Designing a minibinder against a Clostridium PHP domain-containing protein

Target sequence: MKVIPGIELSTRYKGNRVHILGYFKDNIYENKEFLACLNKIKKGRFKECQIEYREKLKFKSQGGKLTTKSGIDFLHYFGGFVVLAHPTLLKEEVFLELFKMNFDGIEAKYYRNKDFETEYFIKMAGEKGIIYTAGSDFHYLKKVDFKHGTLGQIYLEEGEIEKFISCLYKK

Starting binder: MSEVKVDLEKYGFPPGLVEILMIVIINRAVTATFDFSDMSEEDIEELAEELNESLEKVYERFKK

Predicted structure:
Amino acid sequence: MKVIPGIELSTRYKGNRVHILGYFKDNIYENKEFLACLNKIKKGRFKECQIEYREKLKFKSQGGKLTTKSGIDFLHYFGGFVVLAHPTLLKEEVFLELFKMNFDGIEAKYYRNKDFETEYFIKMAGEKGIIYTAGSDFHYLKKVDFKHGTLGQIYLEEGEIEKFISCLYKK
Amino acid sequence: MSEVKVDLEKYGFPPGLVEILMIVIINRAVTATFDFSDMSEEDIEELAEELNESLEKVYERFKK
């Protein structure tokens, strides 16, 4: 069994809620600098982050969240492999604009996708030469929640895992 | 089966983050998403038990 840690970050793009994922080859949860910066981001303290990182990063925000571009740059700065989460939840025109950004992958397999949506996103990933991931959106069920998937409902097969692992450790 | 057990303490969970684990089992990868922002230590222990129960079921299904 192999475990790859990641972070989900809520961002904004032209008033749209856009979730992005960062996957890391090392245990990012032990990186104190990353956690300190992420905590400020979640509290909307973008000016503090901007002062600390000066010209290394831009912490542009909208509605109390990082812009999607700033979110990608932030996760990349800390060595993250950045994935556009559940693109099926976006209007196609918004997806196509976001897809031009420096994502390393997209979550083409998602538990709420119809087969044709999964096929579309796999094709889009292939055309851009990026990888795709699978998300079940499994959450702890302490609170009643009927909108999340079941663990193992959606998954990557061996060849898909090999592509992801190769790209992750190449960075 | 010890191979399908995740020790969440190994990874740590800073408050107020949504953490994701990609878990590779028998040549398949699944994801689990956690929001620890409102969780006590007891809540996190319950989550770990539920996760590991779910992983065991996934392992048995994929083993076949």

All structures and binding effects described here come from prediction rather than measurement.

1. What happens with E19V in the binder's first strand and D43E in its helix? Result: The design ranks better than the start and becomes the incumbent. Val19 keeps the contact Glu19 made with target Tyr29, while Glu43 gives up Asp43's salt bridge to target Lys142. A nonpolar neighbour may suit the tyrosine ring, though neither replacement is tested alone.

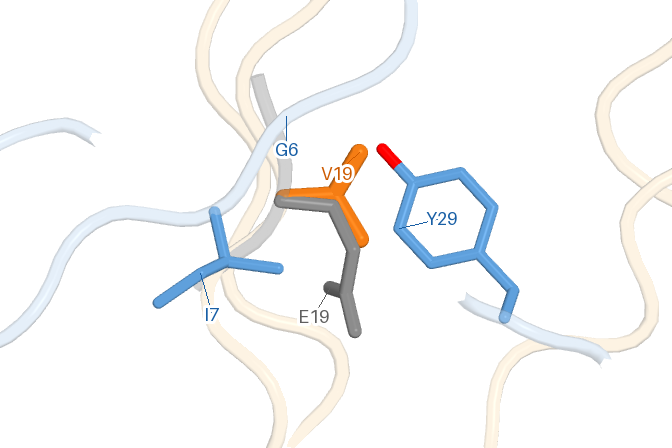
E19V beside target Gly6, Ile7 and Tyr29, with the old side chain gray, the new one orange and target residues blue. Throughout, dashed lines are the polar contacts of just the one model drawn; the discussion ignores those that don't recur across predictions.

2. How do the strand replacements I20W and T33K fare? Result: Predicted affinity falls. Trp20 keeps its backbone bond to target Gly6 but trades contact with target Tyr23 for Glu8. Lys33 adds salt bridges to target Glu8 and Asp137. Tryptophan's bulk, or the cost of stripping water from those charges, may outweigh the new pairing.

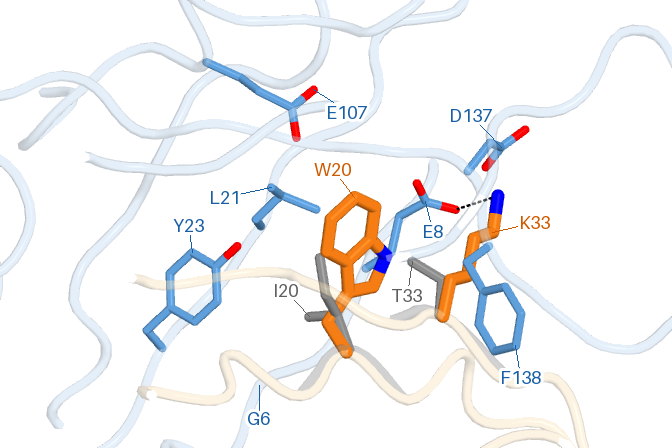
I20W and T33K near target Glu8, Leu21, Tyr23 and Asp137.

3. What about Y11K in a loop and F34Q in the second strand? Result: The design ranks far worse. Tyr11 rests against target Val3 and Tyr29, which Lys11 only grazes. Gln34 gains a hydrogen bond to the target's Tyr140 backbone, but that probably cannot repay the lost aromatic packing.

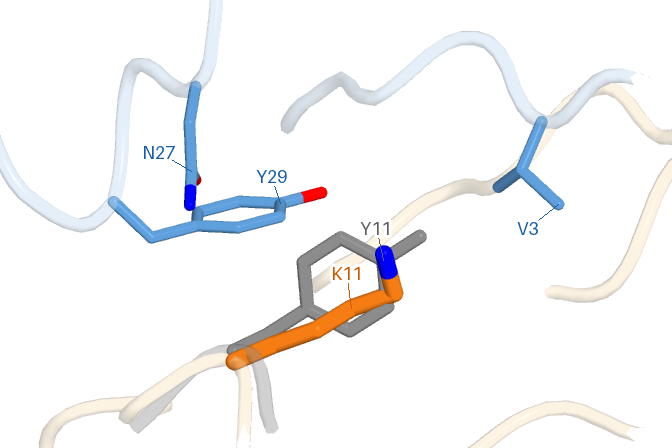
Y11K with target Val3, Asn27 and Tyr29.

4. What follows from A29Q in the second strand and F62T in the helix? Result: Predicted affinity falls sharply. Gln29 keeps the backbone pairing with target Leu156 and adds a hydrogen bond to the target's Ala134 backbone. Thr62 loses Phe62's contact with target Tyr155. Either that loss or a larger polar group beside target Ile161 could be responsible.

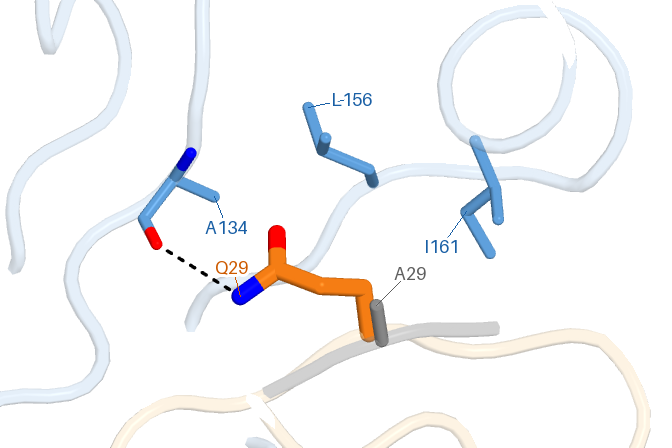
A29Q among target Ala134, Leu156 and Ile161.

5. How does the binder respond to I20V with the helix replacement V58T? Result: It ranks better, and both carry forward. Val20 retains the backbone bond to target Gly6 and contact with Tyr23, but no longer reaches Ile7 or Leu21. Thr58 loosens contact with target Leu151, while binder Phe34 and Ser54 settle against target Phe138. Given the tryptophan result, a compact residue may fit position 20 more easily.

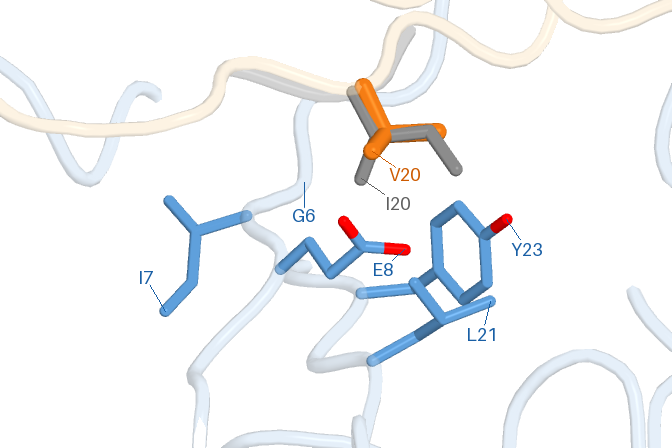
I20V near target Gly6, Ile7, Leu21 and Tyr23.

6. What comes of V4I near the N-terminus and A32S in the second strand? Result: Predicted affinity falls. Position 4 skims target Met1 either way. Ser32 weakens Ala32's contact with target Phe138, and binder Thr33 and Asp35 lose their backbone bonds to target Tyr140. A hydroxyl may sit poorly on this nonpolar patch.

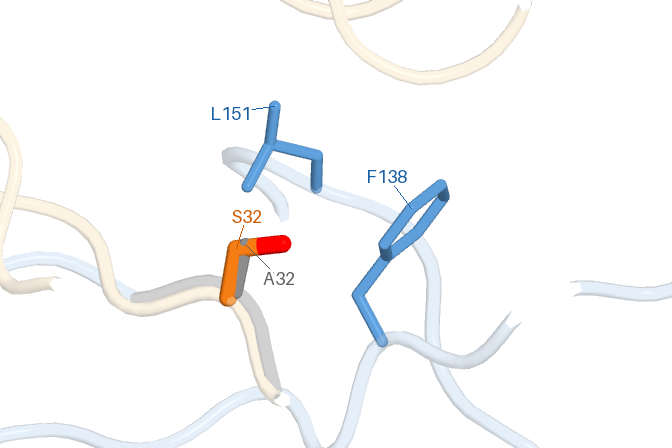
A32S beside target Phe138 and Leu151.

7. What if A32E is combined with F62K? Result: The design ranks far worse. The model cannot place the binder reliably, so new contacts cannot be read. Ala32 and Phe62 lie against target Phe138 and Tyr155 in the incumbent, and charges plausibly suit those aromatic surfaces badly.

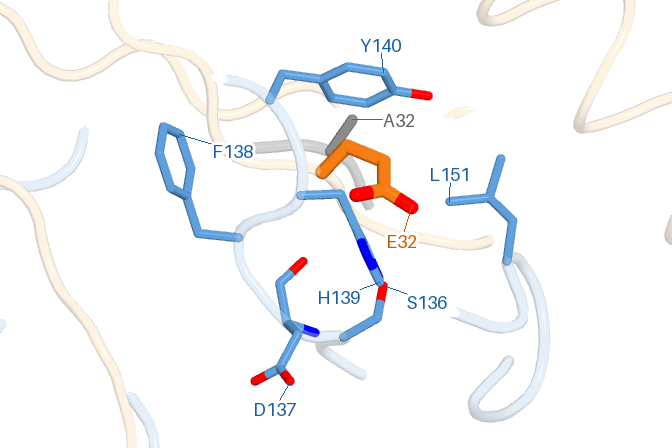
A32E with target Ser136, Phe138, Tyr140 and Leu151.

8. How do I25D, ending the first strand, and R61H in the helix compare? Result: Predicted affinity drops steeply. Asp25 still touches target Met1, but sets a charge against a nonpolar side chain. The shorter His61 loses Arg61's hydrogen bond to the target's Gly152 backbone, and binder Arg28 loses its salt bridge to target Glu157. Either replacement could bear the cost.

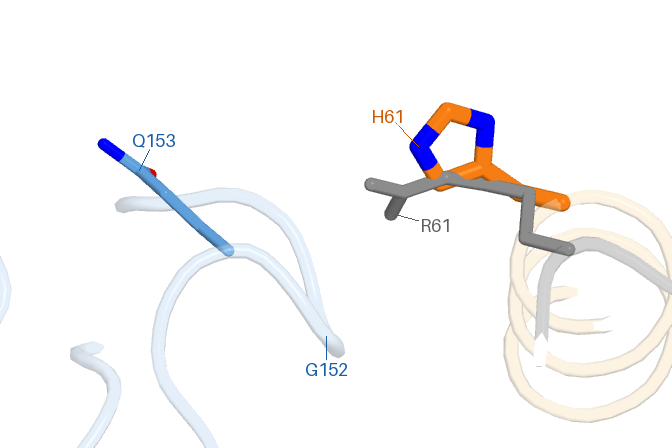
R61H near target Gly152 and Gln153.

9. What is the effect of V18M and V30I, one in each strand? Result: The pair ranks far worse. Met18 keeps its backbone bond and contact with target Glu8, and Ile30 adds target Tyr155 to its existing contact with Leu151. The contacts do not explain the decline.

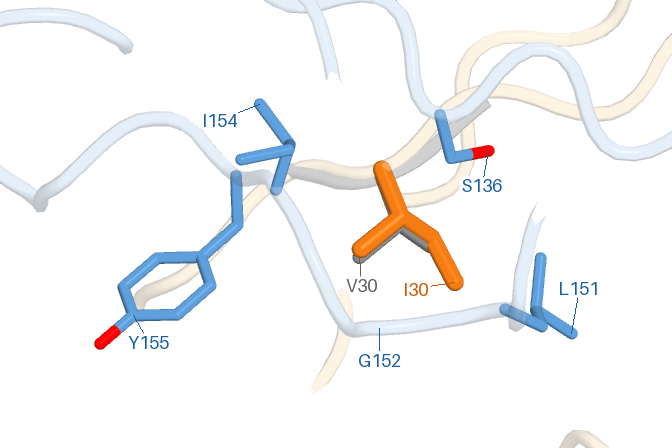
V30I among target Leu151, Gly152 and Tyr155.

10. What do E50N and F62D do in the helix? Result: Predicted affinity falls. Asn50 meets target Phe146, whereas Glu50 only brushes target Phe138. Asp62 loses target Tyr155, and binder Arg28's salt bridge to target Glu157 disappears. As with threonine and lysine, removing the ring at 62 is a likely contributor.

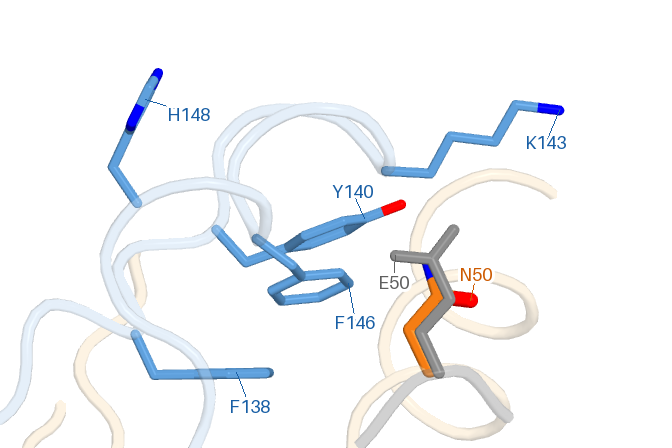
E50N near target Phe138, Phe146 and His148.

11. Where does Y11L with A32N land? Result: It ranks far worse. Leu11 retains target Tyr29 but loses Val3. Asn32 stays against target Phe138 and hydrogen-bonds to Ser136, while neighbouring binder Thr31 loses its bond to that serine's backbone. The new polar contact may simply displace an existing one.

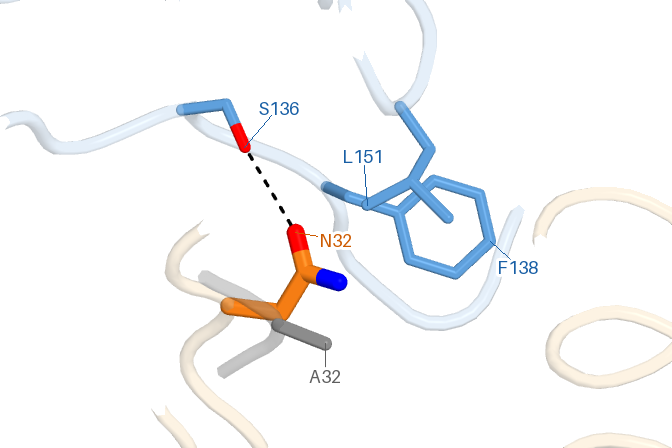
A32N beside target Ser136, Phe138 and Leu151.

12. How does the helix take E50G and L51Y? Result: Predicted affinity declines. Neither new residue holds a target contact, and both binder position 51 and binder Phe34 lose target Phe138. Tyrosine may be too large for leucine's place, and glycine tends to destabilize helices.

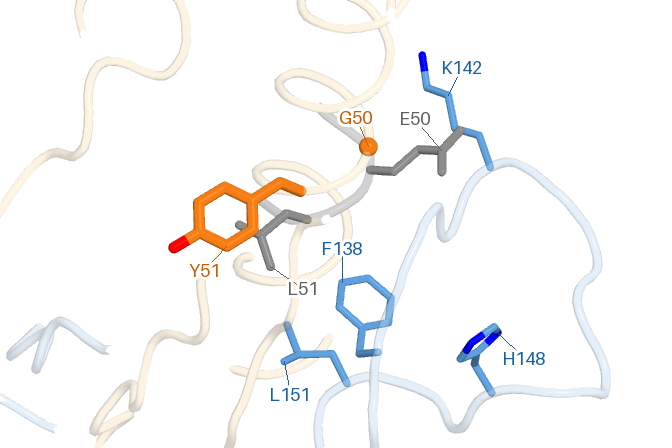
L51Y and E50G near target Phe138, His148 and Leu151.

13. What happens with E3F near the N-terminus and R28F in the second strand? Result: The design ranks worse. Phe3 makes no lasting contact. Phe28 lies against target Tyr155 as Arg28 does, but cannot form the salt bridge to target Glu157. Arginine probably suits this spot because it offers both packing and charge.

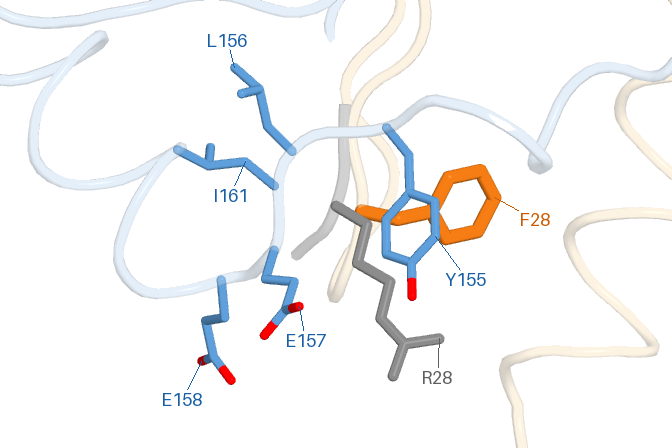
R28F with target Tyr155, Glu157 and Glu158.

14. What about the loop replacements L17T and D38G? Result: Predicted affinity rises, making this the incumbent. Thr17 keeps target Ile7 but relinquishes Tyr29 and Leu38, while binder Phe13 gains target Ile7 and Ile28. Gly38 makes a backbone hydrogen bond to target Lys143, where Asp38 had no stable contact. Both loops may settle more comfortably, but the contributions cannot be separated.

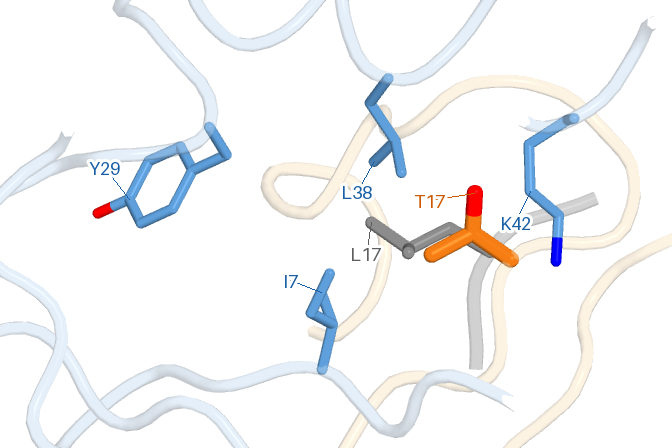
L17T near target Ile7, Tyr29, Leu38 and Lys42.

15. How do F13I in a loop and I44Y in the helix perform? Result: They rank worse. Phe13 nestles among target Ile7, Ile28, Tyr29, Phe34 and Leu35, whereas Ile13 reaches only Tyr29. Position 44 makes no steady target contact either way, pointing to the lost ring as the likelier cause.

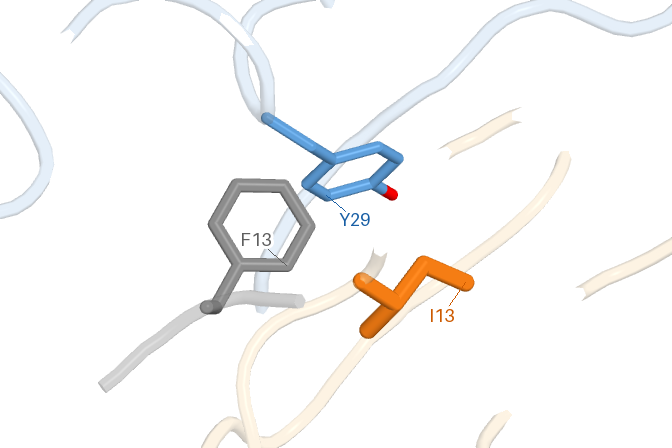
F13I beside target Tyr29, with the old binder overlaid on the new pose.

16. What follows from V24Q in the first strand and L47I in the helix? Result: Predicted affinity is about unchanged, and the incumbent stays. Gln24 preserves the backbone bond to target Lys2 and contact with Ile161, while Ile47 still touches target Tyr140. Retaining these contacts may explain the tolerance.

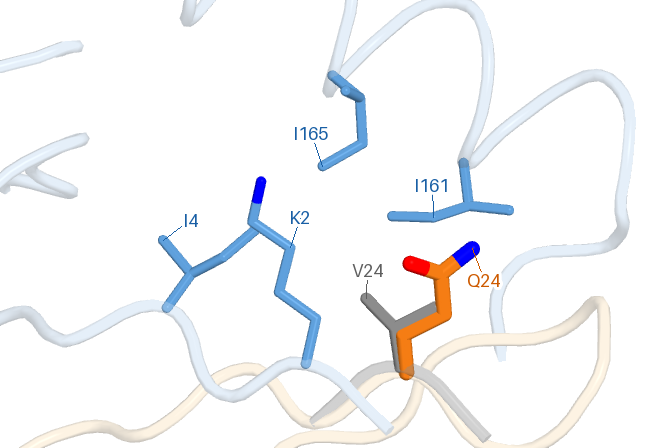
V24Q among target Lys2, Ile4, Ile161 and Ile165.

17. What if F13I is paired with the loop replacement S37E? Result: Predicted affinity falls. Neither serine nor glutamate at 37 engages the target, and Ile13 again keeps only target Tyr29. Recurrence with a different partner strengthens the inference that this hydrophobic pocket needs phenylalanine's size and shape.

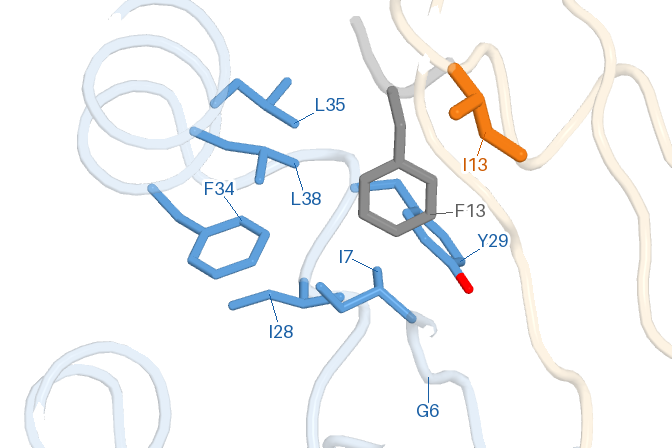
F13I with target Ile7, Ile28, Tyr29, Phe34 and Leu35.

18. And F13I together with A32T? Result: The design ranks far worse. Ile13 scarcely reaches even target Tyr29. Thr32 contacts target Phe138 more fully than Ala32 and hydrogen-bonds to its backbone. Even so, the fall exceeds those of the other F13I pairs, suggesting that threonine adds a penalty of its own.

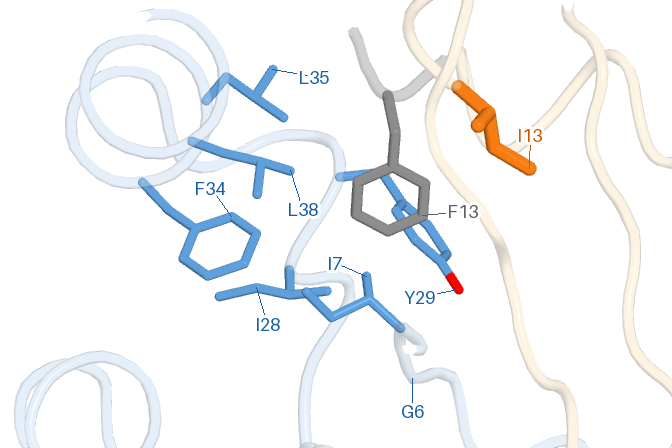
F13I near target Ile7, Tyr29, Phe34 and Leu35.

The best design comes from trial 14. It carries L17T, E19V, I20V, D38G, D43E and V58T, and ranks far better than the start, with a confidently predicted interface.

Final binder: MSEVKVDLEKYGFPPGTVVVLMIVIINRAVTATFDFSGMSEEEIEELAEELNESLEKTYERFKK

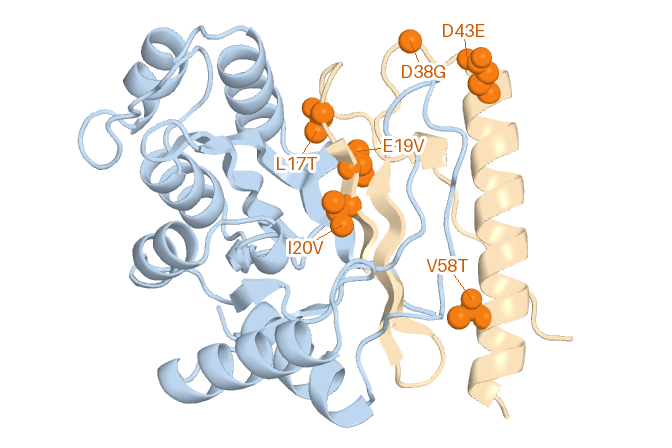
The final complex, with the target pale blue, the binder pale orange and side chains that differ from the start as orange spheres.

What does this target want from a binder? The predictions favor backbone pairing along both binder strands. Val18, Val20, Met22 and Val24 bond to target Glu8, Gly6, Ile4 and Lys2, while Ala29 and Thr33 bond to target Leu156 and Phe138. Binder Met22, never varied, also fills a nonpolar site by target Tyr23 and Phe164.

Around this framework, the predictions favor aromatic binder residues: Phe13 in the pocket lined by target Ile7, Tyr29 and Leu35, Tyr11 against target Tyr29, and Phe62 against target Tyr155. They also favor Leu51 beside target Phe138, Arg28 opposite target Glu157, Arg61 reaching the target's Gly152 backbone, and small side chains at binder positions 20, 29 and 32.

They disfavor polar or charged replacements for Ala32, removal of those aromatic rings, and added bulk at strand positions 18, 20 and 30. Extra hydrogen bonds or salt bridges do not reliably raise predicted affinity. Because every trial changes two residues, these preferences remain inferences, firmest where they recur, as at binder positions 13, 32 and 62.